Edits to a minibinder against an NADPH-dependent FMN reductase-like protein

The target was the NADPH-dependent FMN reductase-like domain-containing protein from Paludibacteraceae bacterium.

Target sequence: MDRVFYADLLGKGNRFYLKPAAAITTARRAGATATLDQLNKYFSLMQMPIVTSQYWNLVHGASDGQVEQDAEGLQTMRTLARNMAFILKCKQVALEHGVRMPEREATMFTNFVR

Starting binder sequence: DDDDDELSKRIIELDDGSYIIIITIKHNGKRYTFRIEGPRDDNNRVHVAILSDDNGDYLAAVAIGHDSNLARIALSFAEVLQ

Here is the predicted structure of the unmutated complex.
Amino acid sequence: MDRVFYADLLGKGNRFYLKPAAAITTARRAGATATLDQLNKYFSLMQMPIVTSQYWNLVHGASDGQVEQDAEGLQTMRTLARNMAFILKCKQVALEHGVRMPEREATMFTNFVR
Amino acid sequence: DDDDDELSKRIIELDDGSYIIIITIKHNGKRYTFRIEGPRDDNNRVHVAILSDDNGDYLAAVAIGHDSNLARIALSFAEVLQ
């Protein structure tokens, strides 16, 4: 994962402001938590609230024969989805009751070589 | 038809071998769309799923670091919206 993913999200950046985000990967790959950390850093940079589960967002098993044996992965995905839905519902209710999105400032760059 | 929750899936294979997966979820008279595009890199095979409402407004984004679980992830989010 690299700048292509980041550039794609930045091109849609105004549409993602304060929209919840989550990253999911597989535990079967080395560096799985590093991948989650990388993805979460991009969401943080884009001002996207990161939604979590009761464990790292990892899944196990890739074949049909392993699906029911991946009880931990299934629980993690269900919990993540429920947490996401709660956040989305809270936002919907707040907006309906007059809570307004924060006003965005133009990005500033400090130039110390003057 | 108010509680007639439906999930449909459409797969569009592009000429470069990448995919667009569109999952439409109908729940309580509202329609939600997951649009999943990828892979975006060769190493982690990341897919980006964008949840939208029926006005086309973005609601959420999910980055998926392995394509072998796309169906599981889509079903988990469908459960949430039902």

All structures were computed, and the binding outcomes drawn from them are predictions rather than measurements.

The first variant, V48→F/R72→I, left the predicted stability of the complex essentially unchanged. Binder F48 kept valine's contact with target F5 and added L9 and F16, while binder position 72 exchanged target L74 for V67. The broader hydrophobic contact brought no net benefit, and the starting design remained the baseline.

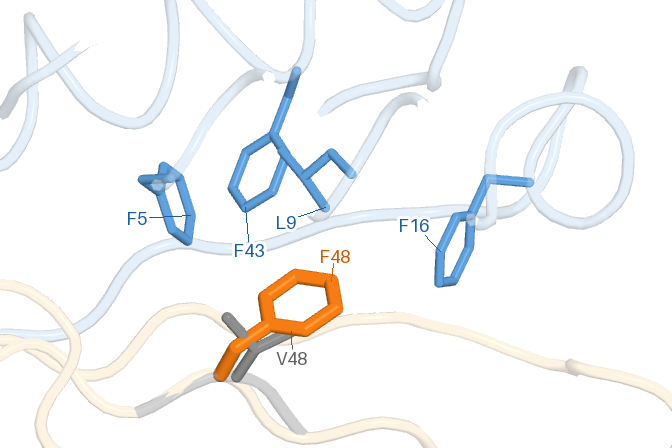
V48→F near target F5, L9, F16 and F43, with the old side chain gray, the new one orange and target residues blue. These views use one predicted model apiece and draw its polar contacts as dashes; a bond that most other predictions lack is treated as absent in the text.

Relative to the baseline, A60→V/I73→V lowered predicted affinity. Binder A60 had rested against target P20, and binder I73 against target I24, but the variant could not be placed reliably. Crowding at 60 or shorter reach at 73 may have been responsible.

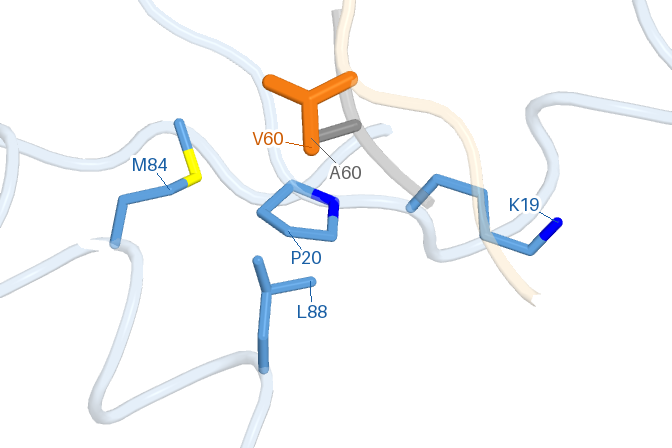
A60→V, overlaid on the earlier pose, near target K19, P20, M84 and L88.

Once I64→A/N69→I/I73→L was introduced, the modeled interaction strengthened. In the binder helix, I69 engaged target I24 and V59, where asparagine had made no lasting contact, and L73 left target I24 for M77, L80 and A81. Binder A64 settled against target I24, which isoleucine had only grazed. Together the edits probably covered this hydrophobic surface better, and the variant became the baseline.

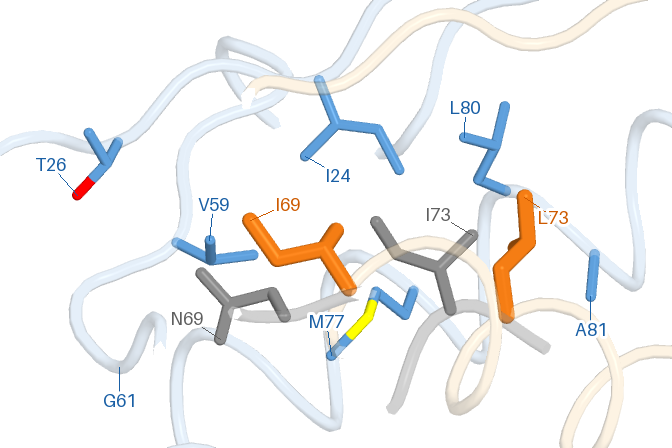
N69→I/I73→L near target I24, V59, M77, L80 and A81.

R40→K/Y58→E/A61→P destabilized the predicted complex. Binder position 40 had no consistent partner before or after, and E58 formed a salt bridge with target R15. Binder P61 touched target F16, A21 and M48 but, lacking an amide hydrogen, lost the backbone hydrogen bond to target P20. Interrupted strand pairing was a likely cause.

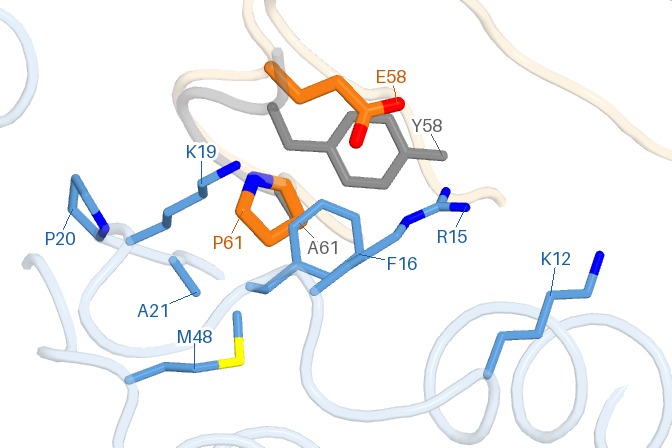
Y58→E/A61→P near target R15, F16, P20, A21 and M48.

Predicted affinity fell below the baseline with N43→F/L59→M. The new phenylalanine in the binder loop found no stable partner, while binder M59 lay more firmly against target L88 than leucine had. These contacts did not explain the decline.

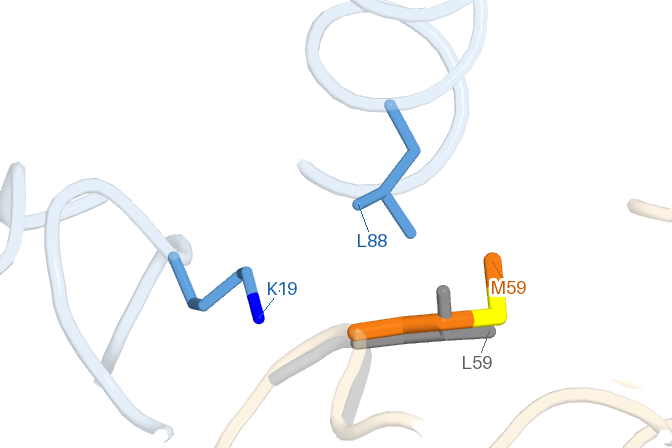
L59→M near target K19 and L88.

With Y58→E/A61→L in place, the computed interaction grew stronger. Binder E58 replaced a hydrogen bond to target R15 with a salt bridge. Binder L61 reached target F43 as well as F16 and kept the backbone bonds to target P20 and A22. Unlike proline, leucine apparently filled this aromatic site without disturbing strand pairing. Both edits were carried forward.

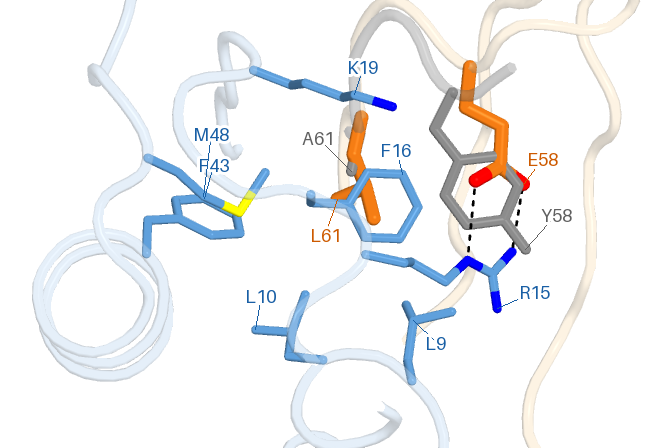
Y58→E/A61→L near target R15, F16, K19 and F43.

E58→L/L59→G greatly destabilized the modeled complex, leaving no dependable binding arrangement. Leucine could not reproduce the salt bridge from binder E58 to target R15, and glycine removed the side chain that had met target L88. Glycine may also have loosened the binder strand.

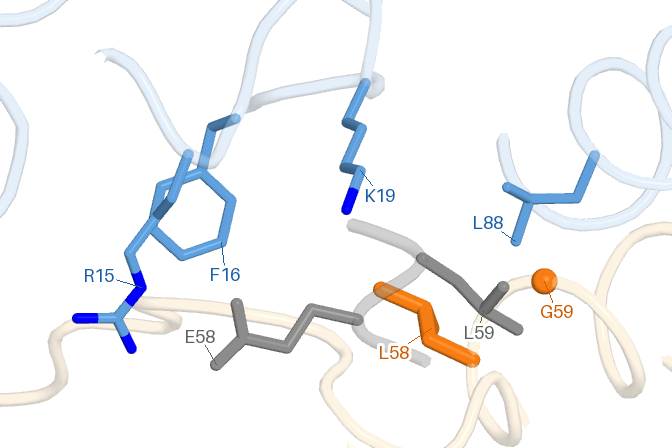
E58→L/L59→G, overlaid on the earlier pose, near target R15, F16, K19 and L88.

Against the baseline, R45→K/A60→P sharply reduced predicted affinity, and the binder's placement became uncertain. Binder R45 had held no persistent contact, whereas A60 had sat against target P20 and M84. Proline distorting the pairing strand seemed a likelier cause than the conservative loop edit.

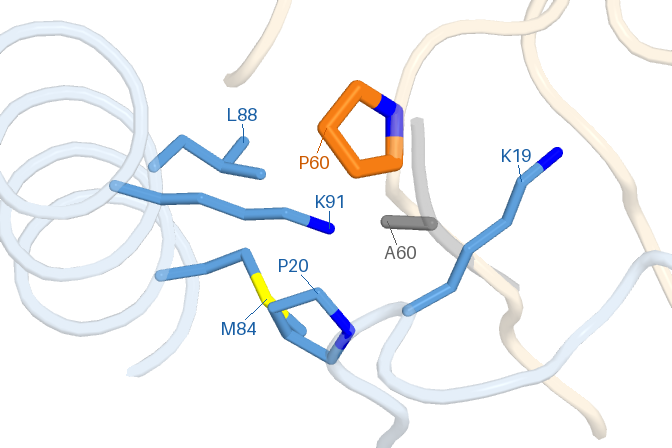
A60→P near target K19, P20, M84 and L88.

After R45→Y/S68→E was introduced, the predicted interaction weakened. Binder Y45 only brushed target R29. In the binder helix, E68 met target V67 but gave up serine's hydrogen bond to the backbone of target A62. Its charge may have been unfavorable near target D64.

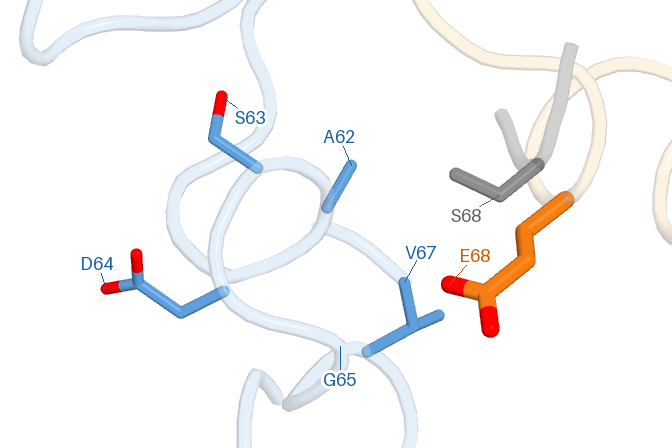
S68→E near target A62, S63, D64 and V67.

L59→Y/S76→E made the computed complex less stable. Binder Y59 only skimmed target L88, against which leucine had packed. Binder E76 made fuller contact with target M77 and R78 than serine had, but binder V62 lost target I24. A poorer fit along the strand may have outweighed the new helix contacts.

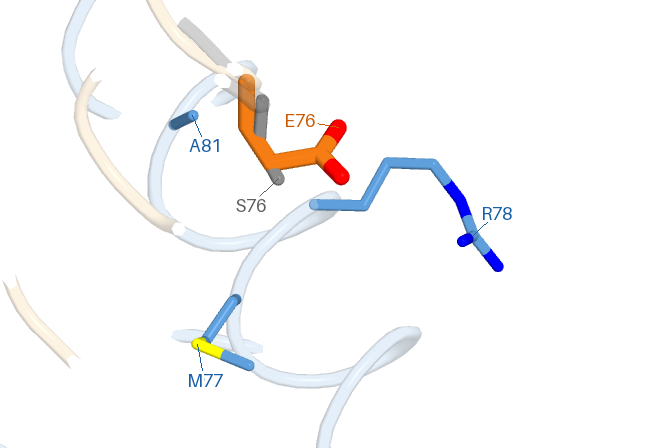
S76→E near target M77, R78 and A81.

Compared with the baseline, L59→S/L61→E/A63→L lowered predicted affinity severely and gave no credible bound structure. The original side chains had contacted hydrophobic target residues: L88 from position 59, F16 and F43 from 61, and L39 from 63. Lost packing, a buried charge and crowding could each have contributed.

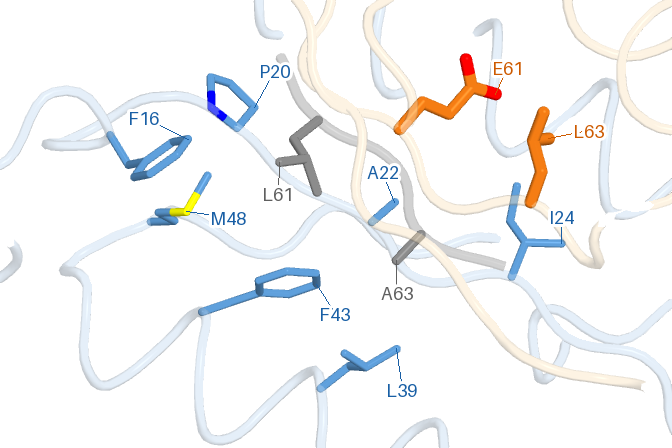
L61→E/A63→L near target F16, A22, I24, L39 and F43.

On introduction of S76→L/V80→D, the modeled interaction weakened. Binder L76 leaned on target M77 and R78, while binder D80 formed a salt bridge with target R82 but lost valine's contact with target A81. The ion pair perhaps failed to repay the cost of desolvating aspartate, and contacts with target I24 and V67 also diminished.

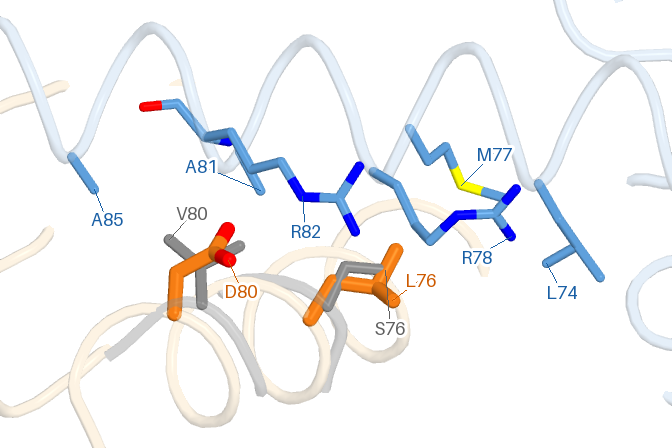
S76→L/V80→D near target M77, R78, A81 and R82.

E58→F/L61→Q left the predicted complex about as stable as before and was not adopted. Binder F58 lay against target R15 and F16 without the salt bridge. Binder Q61 preserved leucine's contacts and backbone bonds and added target F5. This suggested that the salt bridge was dispensable and that position 61 could accept a neutral polar side chain.

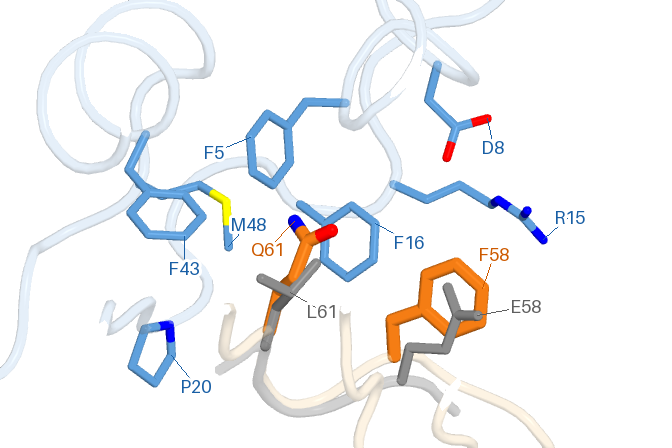
E58→F/L61→Q near target F5, R15, F16 and F43.

Predicted affinity dropped far below the baseline with E58→H/L59→E. Binder H58 kept target F16 but lost both the packing and the salt bridge with target R15, and binder E59 scarcely reached target L88. Releasing both contacts probably left this end of the strand poorly anchored.

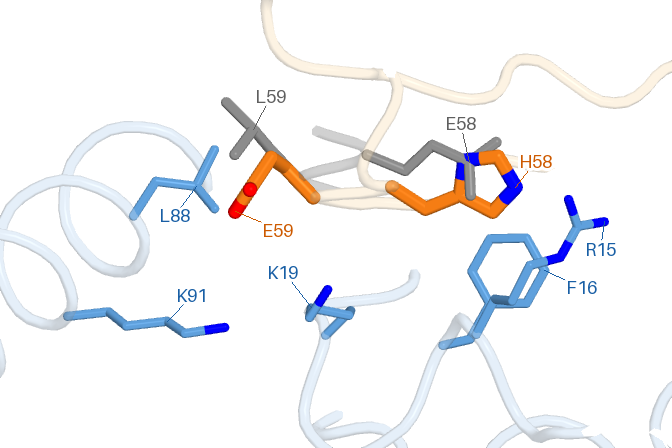
E58→H/L59→E near target R15, F16, K19 and L88.

Once S68→A/V80→A was made, the predicted interaction strengthened. Binder A68 traded the hydrogen bond to target A62 for packing against target S63 and D64, and binder A80 retained valine's contacts with target A81 and R82. Alanine's small size and helix preference may have helped, although neither edit was tested alone. This variant became the baseline.

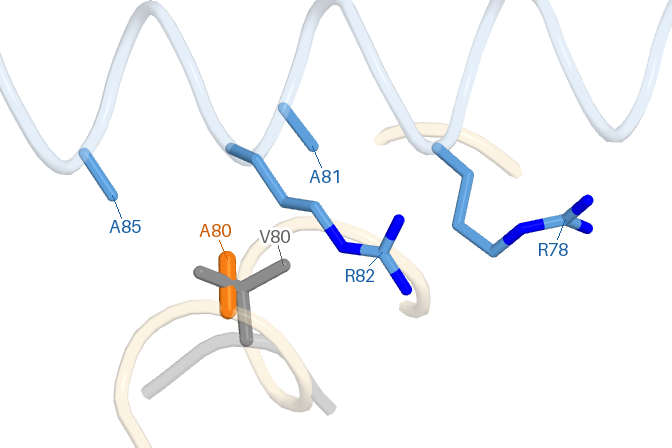
V80→A near target R78, A81, R82 and A85.

V48→F/A74→L/S76→A had little effect on the modeled stability of the complex, so the baseline stood. At binder position 48, contact shifted from target L9 to L39 and F43, while positions 74 and 76 remained largely unengaged. Binder V62 lost target A22 and I24, possibly cancelling any gain.

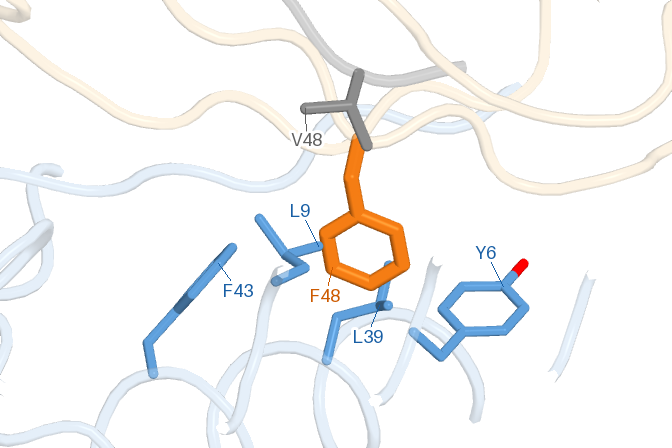
V48→F near target Y6, L9, L39 and F43.

Applied to the current baseline, V48→F/R72→I lowered predicted affinity. Binder F48 contacted target F5 instead of L9. Binder I72 kept target V67, L74 and M77 but forfeited arginine's salt bridge with target E68. The starting design had lacked that bridge, which may explain why the same edits were neutral there.

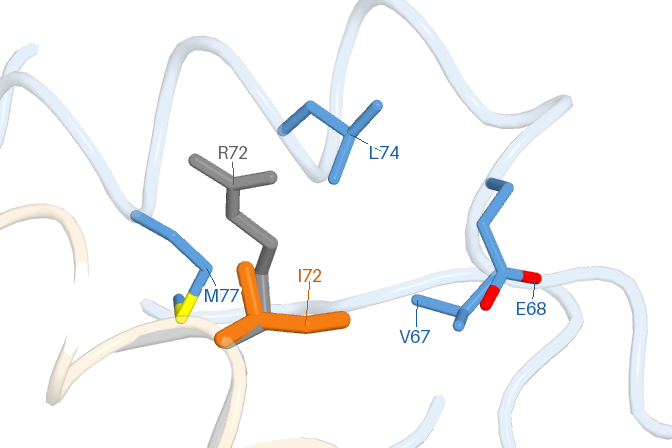
R72→I near target V67, E68, L74 and M77.

With D3→P/G65→N introduced, the computed interaction persisted at about the same strength, and neither edit was kept. Binder position 3 had no regular target contact in either form. Binder N65 touched target T25 and formed hydrogen bonds with T26 and R29, but packing lost at binder V62 and L73 may have offset this.

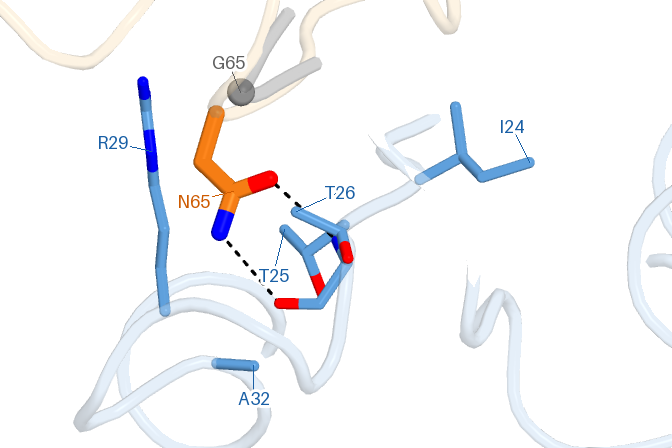
G65→N near target I24, T25, T26 and R29.

L51→F/A63→H destabilized the predicted complex. Binder F51 gained firmer contact with target L88. Binder H63 kept its backbone bonds, hydrogen-bonded to target Y6 and touched target A23 and L39. However, binder V62 and A64 both lost target I24, suggesting that histidine's bulk displaced its neighbors.

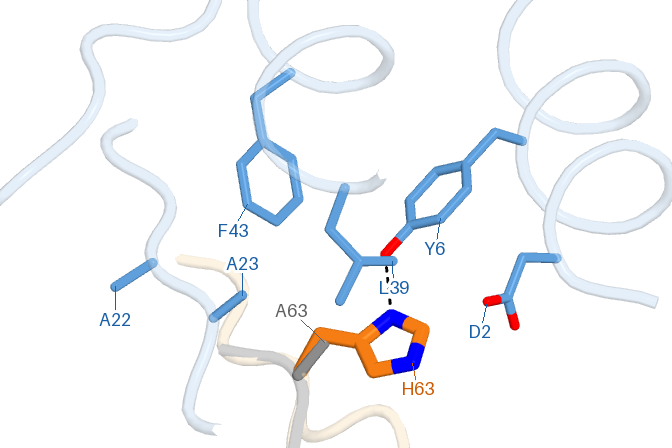
A63→H near target Y6, A22, A23 and L39.

The best design carried Y58→E/A61→L/I64→A/S68→A/N69→I/I73→L/V80→A and was predicted to bind far better than the starting design.

Final binder sequence: DDDDDELSKRIIELDDGSYIIIITIKHNGKRYTFRIEGPRDDNNRVHVAILSDDNGDELALVAAGHDAILARLALSFAEALQ

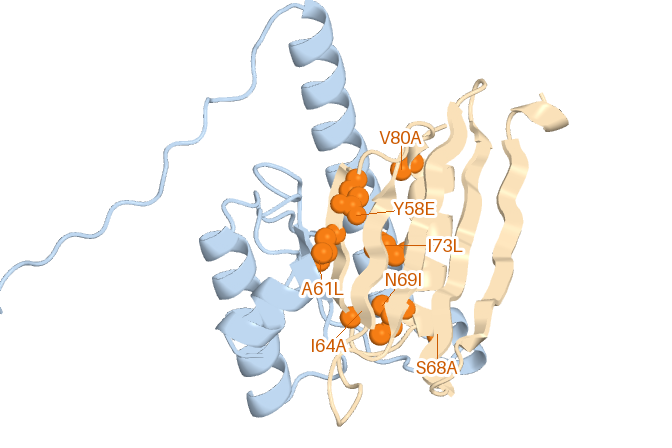
The final complex, with the target pale blue, the binder pale orange and side chains that differ from the start as orange spheres.

Overall, the predictions favored a binder strand paired through positions 61 and 63 with the backbone of target P20, A22 and I24. The preferred strand had small residues at 60, 63 and 64, leucine at 59 against target L88, valine at 62 against target I24, and a sizable uncharged side chain at 61 against target F16 and F43. Glutamate or phenylalanine at binder position 58 suited target R15. On the binder helix, the predictions favored aliphatic residues at 69 and 73 covering target I24, V59, M77 and L80, arginine at 72 opposite target E68, and alanine at 68 and 80. Although the edits came in combinations, the predictions argued against proline in the pairing strand, added bulk at 60 or 63, replacing L59, and acidic side chains at binder positions 61, 68, 76 or 80.